# Nanobody mutations at a helix-and-loop surface of GrpE

The target was protein GrpE from Candidatus Woesebacteria, possibly a single domain of it. GrpE proteins are nucleotide exchange factors for the chaperone DnaK. The site combined a helical face with neighbouring strands and loops, and the binder was a 112-residue nanobody.

Target sequence: MPKRKQKPDQEALILKNQLARALADYDNLSKRVERENAEMHIRVTARVVRQLLPVFDMVSDTQRHLKDAGLAMAMAQLIESLKALGIEQIKAEPGMAFDEALHEAVDSVDDEKRKAGEIVSVALSGWKFVEGPVIRHAKVVVRR

Starting nanobody: EVQLVESGGGLVQAGGSLRLSCVASGIPLSLFSLAWYRQPPGNERDWVATIDGDDTTYADSVKGRFTVSRDNAKNTLYLQMNSLEPEDTATYYCWDKLIQIWGQGTLVTVSS

Folding the sequences together gives this model.
Amino acid sequence: MPKRKQKPDQEALILKNQLARALADYDNLSKRVERENAEMHIRVTARVVRQLLPVFDMVSDTQRHLKDAGLAMAMAQLIESLKALGIEQIKAEPGMAFDEALHEAVDSVDDEKRKAGEIVSVALSGWKFVEGPVIRHAKVVVRR
Amino acid sequence: EVQLVESGGGLVQAGGSLRLSCVASGIPLSLFSLAWYRQPPGNERDWVATIDGDDTTYADSVKGRFTVSRDNAKNTLYLQMNSLEPEDTATYYCWDKLIQIWGQGTLVTVSS
């Protein structure tokens, strides 16, 4: 069944609109691919760091007895390297308010000297992306 | 041997100011995250402020009144305490979490 040919002006307009849609679709796909790659990078980096954190925790725990300046300087350098990768320690100190987005309560105590919902002690350091998700929540003891 | 030595404590009237110092030996302060803690009479030690590079953070109870700073040339950490209240009465300690060493403490007493 033959189709009537469109006038040249109408054919050019149709093709221009089709090209504009194809370019928009390509741009949307490109943005989606970039977003998915960034999300994968975050997941992979988080997995690697999470596997290394027990080593960092063990060294930190050993310092309770050794109190060695050289080891502390090596730990400080590691923290700076993680910061350069966009990874930081979660702030958690006795007297700070508990924040369930950042902290995980692993125990609770009755402490009349603190407000309910305050951190009493830090059991394990937490880590997060500076501009991104938590890798491991800080494990804390809270006041009930 | 690493040591942290606090000084500058004393008796001050409410509304007054004090500056505490913590002199470090055996470590270069420029590489470390250092903190001030305080222990009110009959209570546990509470975090006051931390300095890590240029980043400073403060406990809510002292925000706007206390300022932590350091002088790397003197290897000294400072805590400037303004608008002191009787609730600020405590022994103040300097702390480094990577070495996990406390100083001896310096007593601050704020009278009404």
């Amino acid at each position: 069944m033959p189709k009537r040919k469109q006038k040249p002006d109408q054919e050019a307009l149709i093709l221009k609109n089709q090209l504009a849609r194809a370019l928009a679709d390509y741009d949307n796909l490109s943005k989606r691919v970039e977003r998915e790659n960034a999300e994968m990078h975050i997941r992979v980096t988080a997995r690697v760091v999470r596997q290394l954190l027990p080593v960092f925790d063990m060294v930190s725990d050993t310092q309770r007895h050794l109190k060695d300046a050289g080891l502390a300087m090596a730990m400080a350098q590691l923290i700076e390297s993680l910061k350069a990768l966009g990874i930081e320690q979660i702030k958690a100190e006795p007297g700070m308010a508990f924040d369930e987005a950042l902290h995980e309560a692993v125990d609770s105590v009755d402490d009349e000297k603190r407000k309910a919902g305050e951190i009493v002690s830090v059991a394990l350091s937490g880590w997060k992306f500076v501009e991104g998700p938590v890798i491991r929540h800080a494990k804390v003891v809270v006041r009930r | 041997e690493v040591q942290l030595v606090e000084s500058g404590g004393g008796l001050v009237q409410a509304g007054g100011s004090l500056r505490l110092s913590c002199v470090a030996s055996g470590i270069p302060l420029s590489l470390f995250s250092l903190a001030w803690y305080r222990q009110p009479p009959g209570n546990e030690r509470d975090w006051v402020a931390t300095i890590d590079g240029d980043d400073t953070t403060y406990a809510d109870s002292v925000k706007g009144r206390f300022t932590v700073s350091r002088d790397n040339a003197k290897n000294t950490l400072y805590l400037q305490m303004n608008s002191l209240e009787p609730e600020d009465t405590a022994t103040y300690y300097c702390w480094d979490k990577l070495i996990q060493i406390w100083g001896q403490g310096t007593l601050v007493t704020v009278s009404s």

All structures and outcomes reported here were computed, and none has been checked by experiment. Residues are numbered sequentially along each chain, not by an antibody scheme.

In the starting model, the nanobody's CDR1 and CDR3 loops lay against the helical part of the target, between Ser60 and Lys83. CDR2 reached the target's Lys83 and Lys91, while the framework met Glu93, Pro94, Met96, Lys113 and Arg114. Each variant was made from the best design so far and compared with it.

## The helical face and its rim

The first variant had serine in place of Gly26, methionine in place of Phe32, lysine in place of Asp52 and phenylalanine in place of Leu98. It was predicted to bind much more weakly than the starting design, and it could not be placed reliably on the target. Leu98 had nestled among the target's Ala72, Met75, Ala76 and Ile79, where an aromatic ring may have been too bulky. The variant also gave up Phe32's contact with the target's Ala72 and Met73, and Asp52's salt bridge to its Lys83, so no single cause stood out.

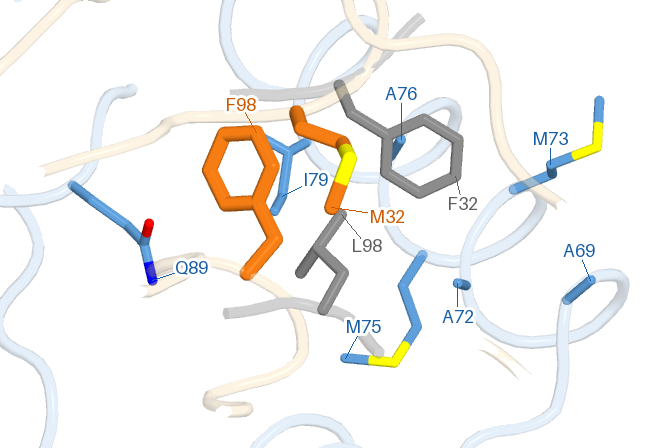
Phenylalanine in place of Leu98 and methionine in place of Phe32 near the target's Ala72, Met73, Met75, Ala76 and Ile79, with old side chains gray, new ones orange and target residues blue. These views use one predicted model apiece and draw its polar contacts as dashes; a bond that most other predictions lack is treated as absent in the text.

Glutamate in place of Thr57, asparagine in place of Lys97 and phenylalanine in place of Leu98 together made a far poorer predicted binder, again without a dependable pose. Thr57 had rested on the target's Lys91, and Lys97 had hydrogen-bonded to its Gln89. The recurrence of Phe98 suggested that the hydrophobic patch disfavoured a ring there, although that mutation was never tested alone.

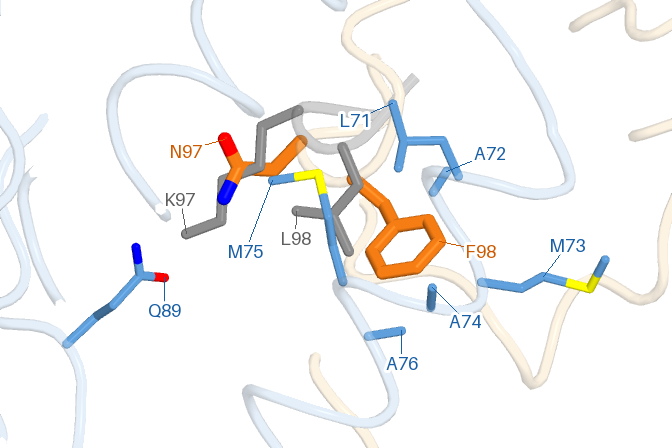
Phenylalanine in place of Leu98 and asparagine in place of Lys97, overlaid on the earlier pose near the target's Ala72, Met75, Ala76 and Gln89.

Proline in place of Ser33, in CDR1, was predicted to improve binding, and this variant became the best design so far. Neither residue made lasting contact with the target. Elsewhere, the binder's Lys97 exchanged its hydrogen bond to the target's Gln89 for a salt bridge with Glu93. Proline restricts the backbone, so it may have acted indirectly by shaping the loop.

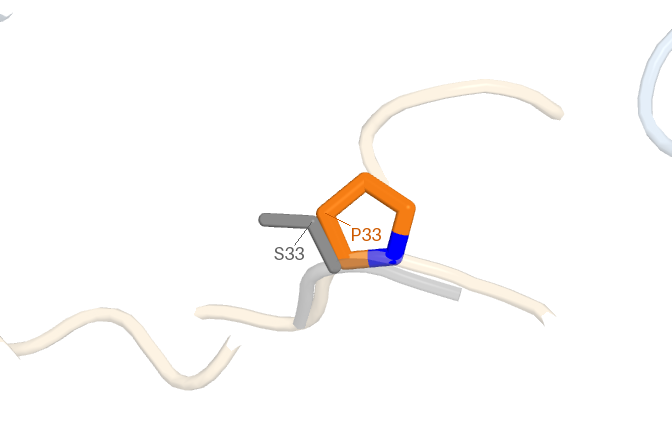
Proline in place of Ser33, with no target residue near enough to be drawn.

The next variant combined arginine in place of Leu31, methionine in place of Asp52, isoleucine in place of Thr56 and leucine in place of Ile99. It was predicted to bind more tightly, and all four mutations were carried forward. Arg31 kept the old contact with the target's Met73, while its charged tip added a hydrogen bond to Gln77 and a salt bridge to Glu80. Met52 removed a negative charge from beside that same glutamate, at the cost of the salt bridge to Lys83. Leu99 retained contact with the target's Lys67, Ala69 and Ala72 and also reached Asp68, whereas Ile56 stayed clear of the interface.

Elsewhere, the binder's Thr50 gained a hydrogen bond to the target's Glu93 as Tyr37 lost one, and Thr57 eased away from the target's Lys91. Better charge matching around Glu80 was a plausible source of the gain, but the mutations were not separated.

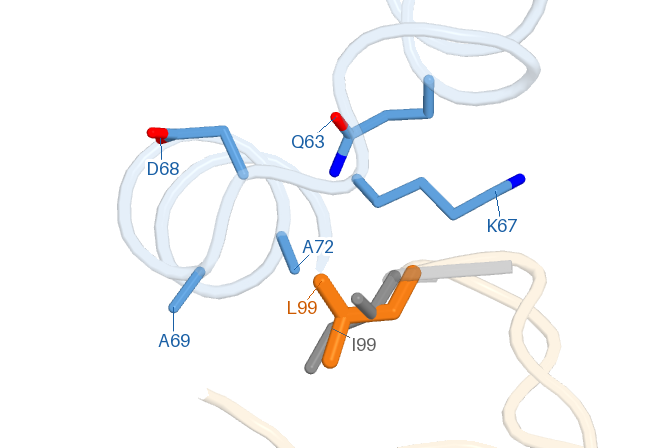
Leucine in place of Ile99 beside the target's Lys67, Asp68, Ala69 and Ala72.

## CDR2 and the target's Lys91–Met96 loop

Proline in place of Thr50 was predicted to impair binding severely. The threonine's hydrogen bond to the target's Glu93 disappeared, and proline only grazed Glu93 and Met96. The binder's Gln100 also lost its packing against the target's Gln63. Proline cannot donate a hydrogen bond and may have distorted the backbone as well.

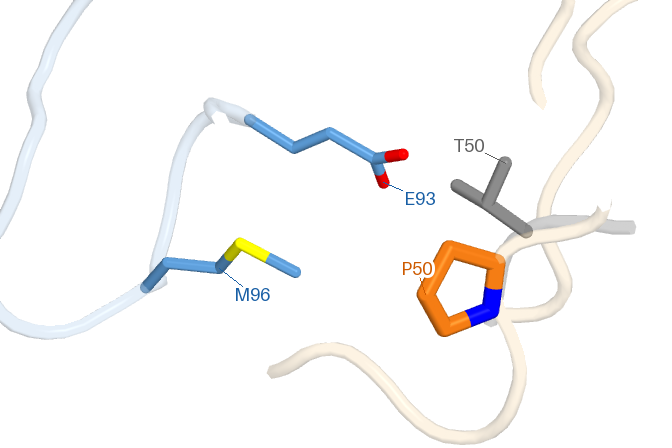
Proline in place of Thr50 near the target's Glu93 and Met96.

With tryptophan in place of Phe32, valine in place of Thr50 and phenylalanine in place of Thr57, the nanobody underperformed badly in silico. Its position on the target was uncertain. Valine resembles threonine in shape but lacks the hydroxyl that had bonded to the target's Glu93. Tryptophan may also have crowded the target's Ala72 and Met73, while Thr57 had contributed little direct contact.

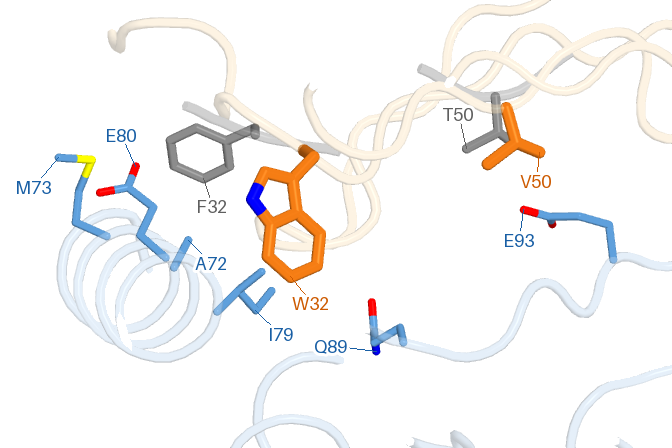
Tryptophan in place of Phe32 and valine in place of Thr50, overlaid on the earlier pose near the target's Ala72, Met73 and Glu93.

Another variant carried methionine in place of Gly26, tyrosine in place of Asp55 and tryptophan in place of Ile101. Predicted binding was much weaker, and no trustworthy pose emerged. Tyrosine could not reproduce Asp55's salt bridge to the target's Lys91, and tryptophan put a large ring where Ile101 had leaned on the target's Lys67. Gly26 had made no regular contact, though its flexibility may have mattered.

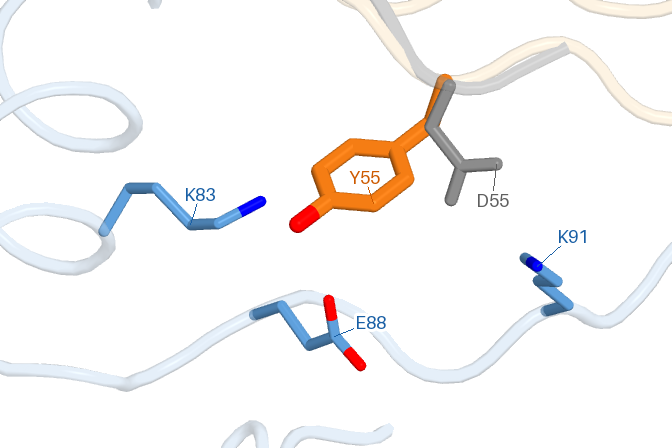
Tyrosine in place of Asp55, overlaid on the earlier pose near the target's Lys83, Glu88 and Lys91.

## The surfaces around the target's Ala72 and Glu93

Methionine in place of Leu99 left predicted binding essentially unchanged, and leucine was retained. Both side chains lay against the target's Lys67, Asp68, Ala69 and Ala72. This spot evidently accommodated a flexible hydrophobic residue of similar size.

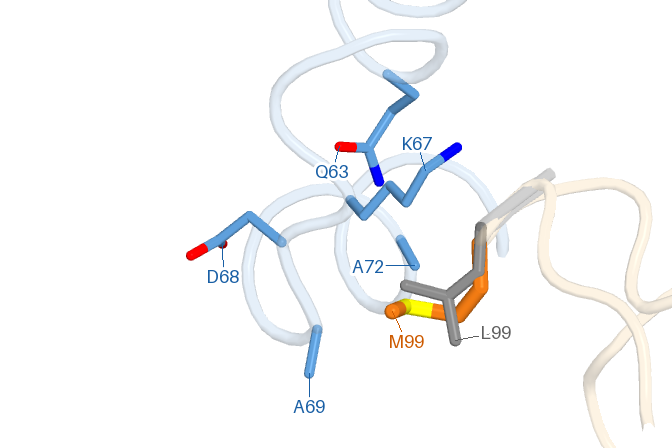
Methionine in place of Leu99 beside the target's Lys67, Asp68, Ala69 and Ala72.

Asparagine in place of Gly26, phenylalanine in place of Ile27 and phenylalanine in place of Leu99 gave a much poorer predicted binder. The nanobody shifted, and Phe99 met the target's Gln63, Ala72 and Met75 rather than the Lys67–Ala69 stretch. Asn26 now touched the target's Ala69, Phe27 brushed Ala72, and the binder's N-terminus reached Lys67. However, the binder's Arg31 and Leu98 lost their hydrogen bonds to the target's Gln77 and Gln63, and Phe32 left the target's Met73. The ring at position 99 may have forced the rearrangement, though its effect was not isolated.

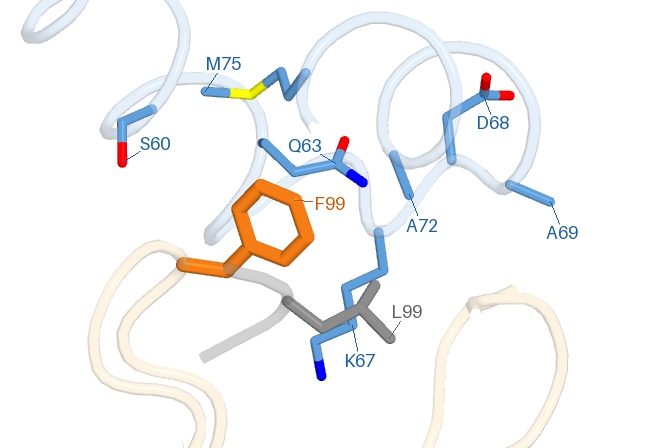
Phenylalanine in place of Leu99 among the target's Gln63, Lys67, Ala72 and Met75.

Isoleucine in place of Thr50 was predicted to weaken binding greatly and left the pose unresolved. Like proline and valine, isoleucine offered no side-chain hydrogen bond to the target's Glu93. This single mutation supported the inference that a greasy group was a poor neighbour for that carboxylate.

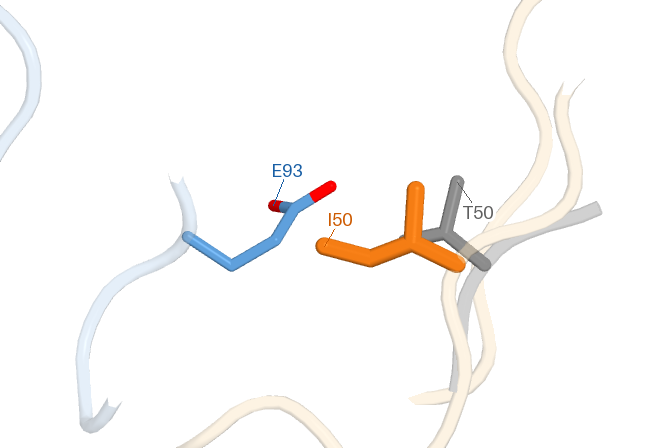
Isoleucine in place of Thr50, overlaid on the earlier pose beside the target's Glu93.

A variant with leucine in place of Phe32, asparagine in place of Thr50 and tyrosine in place of Lys97 outperformed the best design so far in silico and replaced it. Asn50 preserved the hydrogen bond to the target's Glu93. Tyr97 traded lysine's salt bridge for a hydrogen bond and packing against the same glutamate. Leu32 made only glancing contact with the target's Ala72 and Ala76, but the binder's Ile27 settled onto the target's Ala69 and Met73, and Arg31 packed against Glu80. The smaller residue at position 32 may have let CDR1 reseat, although the gain could only be assigned to the three mutations together.

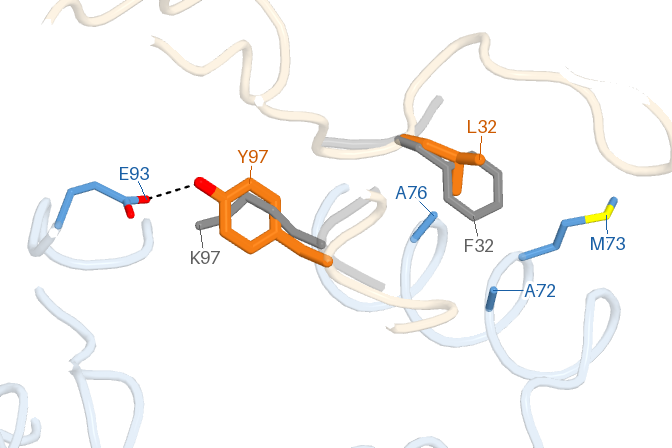
Leucine in place of Phe32 and tyrosine in place of Lys97 near the target's Ala72, Met73, Ala76 and Glu93.

## CDR1 and CDR3 along the helical face

Threonine in place of Ile27, valine in place of Leu32, histidine in place of Asn50 and alanine in place of Leu99 were together predicted to impair binding heavily. The model found no convincing pose. Smaller side chains at positions 27 and 99 probably covered less of the target between Lys67 and Met73. Histidine can donate a hydrogen bond, but whether it could take over Asn50's bond to the target's Glu93 remained unknown.

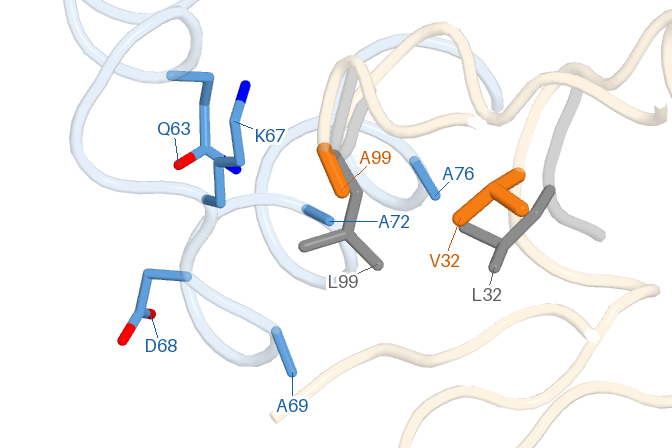
Alanine in place of Leu99 and valine in place of Leu32, overlaid on the earlier pose near the target's Lys67, Asp68, Ala72 and Ala76.

Phenylalanine in place of Ile27, this time alone, made about as good a predicted binder as the best design so far, and isoleucine stayed. The ring gave up packing on the target's Met73 and only skimmed Ala69. Those contacts of Ile27 therefore appeared dispensable in this background.

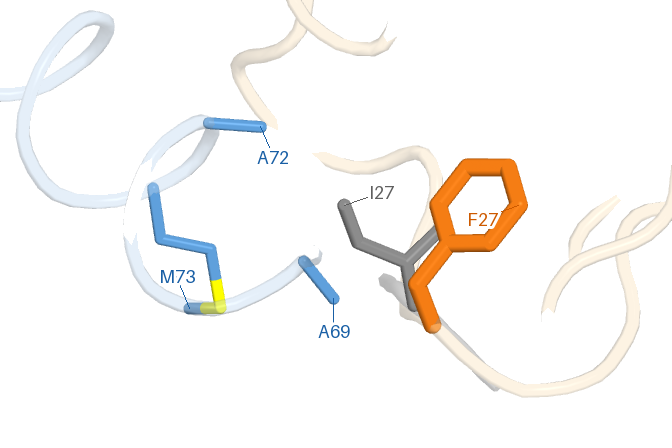
Phenylalanine in place of Ile27 near the target's Ala69, Ala72 and Met73.

With serine in place of Leu99, the nanobody was predicted to bind far more weakly and had no well-defined placement. Leucine had covered the target's Lys67, Asp68 and Ala72. A short polar side chain presumably could not fill that space, in contrast to methionine.

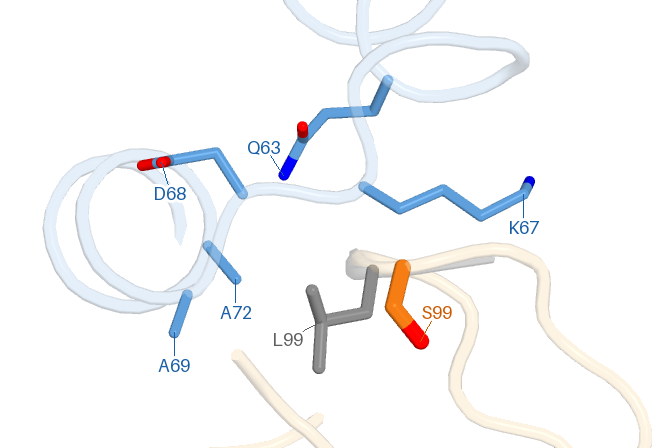
Serine in place of Leu99, overlaid on the earlier pose beside the target's Lys67, Asp68 and Ala72.

The following variant had lysine in place of Arg31, isoleucine in place of Met52, glutamate in place of Gln100 and serine in place of Ile101. It underperformed by a wide margin in silico. Lys31 kept the salt bridge to the target's Glu80 but lost the packing there and the hydrogen bond to Gln77. Glu100 formed a salt bridge with the target's Arg64, yet surrendered glutamine's hydrogen bonding to Ser60 and contact with Gln63. Ser101 no longer reached the target's Lys67, and Ile52 lost contacts that had been marginal anyway. Charge pairing, even with new packing of Leu32 on the target's Met73, apparently did not offset these losses.

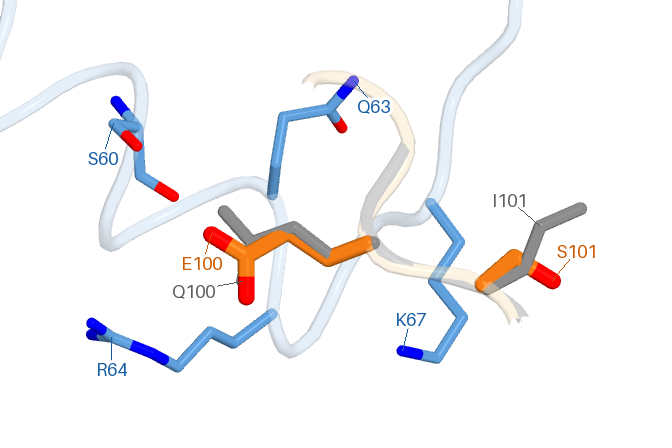
Glutamate in place of Gln100 and serine in place of Ile101 near the target's Ser60, Gln63, Arg64 and Lys67.

Isoleucine in place of Pro28 produced a far poorer predicted binder, which the model could not dock with confidence. Proline had sat against the target's Met73. Because isoleucine is also hydrophobic, that contact alone did not explain the result; proline's hold on the shape of CDR1 may have mattered more.

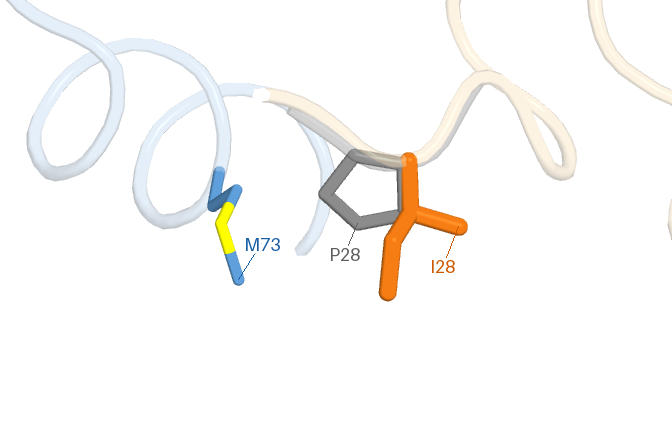
Isoleucine in place of Pro28, overlaid on the earlier pose beside the target's Met73.

Glutamine in place of Asp55, asparagine in place of Tyr97, phenylalanine in place of Leu99 and glycine in place of Gln100 were jointly predicted to weaken binding sharply. No reliable pose was obtained. Asp55 by then lay near the target's like-charged Glu88, so neutralising it might have offered some relief. However, the variant also removed the tyrosine ring from the target's Glu93, stripped away the side chain that bonded to Ser60, and again put a ring at position 99.

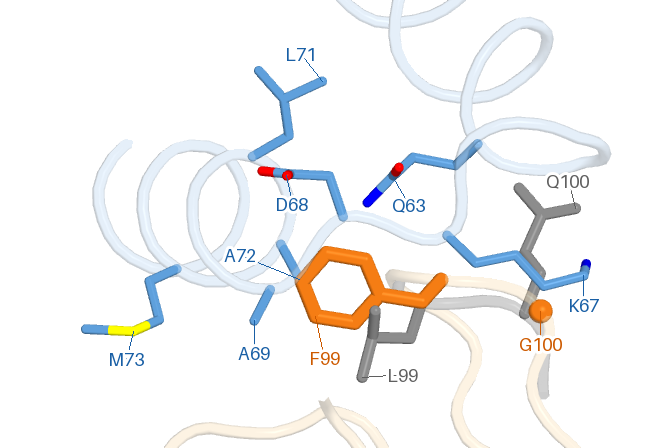
Phenylalanine in place of Leu99 and glycine in place of Gln100, overlaid on the earlier pose near the target's Gln63, Lys67, Asp68 and Ala72.

Proline in place of Leu99 also underperformed severely in silico, with an indeterminate pose. It probably lacked the reach to cover the target's Lys67, Asp68 and Ala72. It may also have bent CDR3 between Leu98 and Gln100, whose backbones had hydrogen-bonded to the target's Gln63 and Lys67.

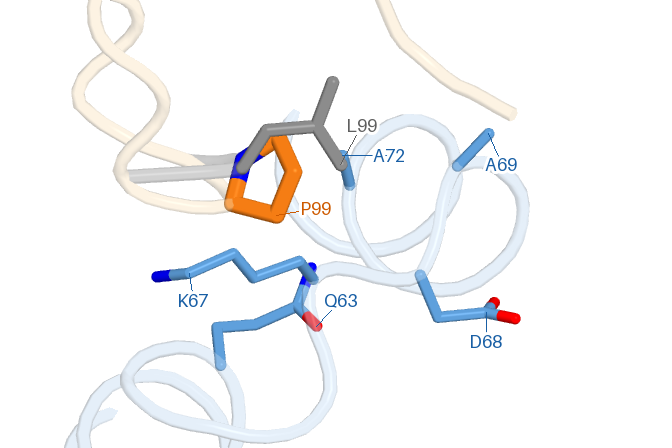
Proline in place of Leu99, overlaid on the earlier pose beside the target's Lys67, Asp68 and Ala72.

## The complete interface

The best design overall was the variant that introduced Leu32, Asn50 and Tyr97, on top of the inherited Arg31, Pro33, Met52, Ile56 and Leu99. It was predicted to bind much more tightly than the starting nanobody, and its interface was modelled with confidence.

Final nanobody: EVQLVESGGGLVQAGGSLRLSCVASGIPLSRLPLAWYRQPPGNERDWVANIMGDDITYADSVKGRFTVSRDNAKNTLYLQMNSLEPEDTATYYCWDYLLQIWGQGTLVTVSS

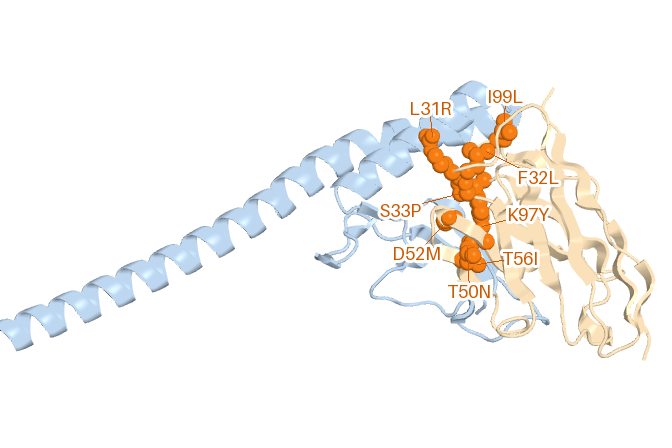
The whole final complex, with the target pale blue, the binder pale orange and side chains that differ from the start shown as orange spheres.

On the target's helical face, the predictions favoured medium-sized, non-aromatic hydrophobic residues from CDR3. Leu98 occupied the target's Ala72, Met75, Ala76 and Ile79 patch, and leucine or methionine at position 99 covered Lys67, Asp68 and Ala72. Beside them, Gln100 hydrogen-bonded to the target's Ser60 and Ile101 rested on its Lys67. In CDR1, the predictions favoured prolines at positions 28 and 33 and tolerated isoleucine or phenylalanine at 27. They also favoured designs with arginine at 31, spanning the target's Gln77 and Glu80.

At the target's Glu93, the favoured designs supplied hydrogen-bond donors: threonine or asparagine at position 50, joined in the best design by tyrosine at 97. Framework Trp47 on the target's Glu93, Pro94 and Met96, and Asp46 paired with its Arg114, completed the interface but were never varied.

The clearest choices to avoid, from single mutations, were isoleucine or proline at binder position 50, serine or proline at 99, and isoleucine at 28. The predictions also argued against phenylalanine at 98 or 99 and against replacing Gln100, though only through variants with several mutations.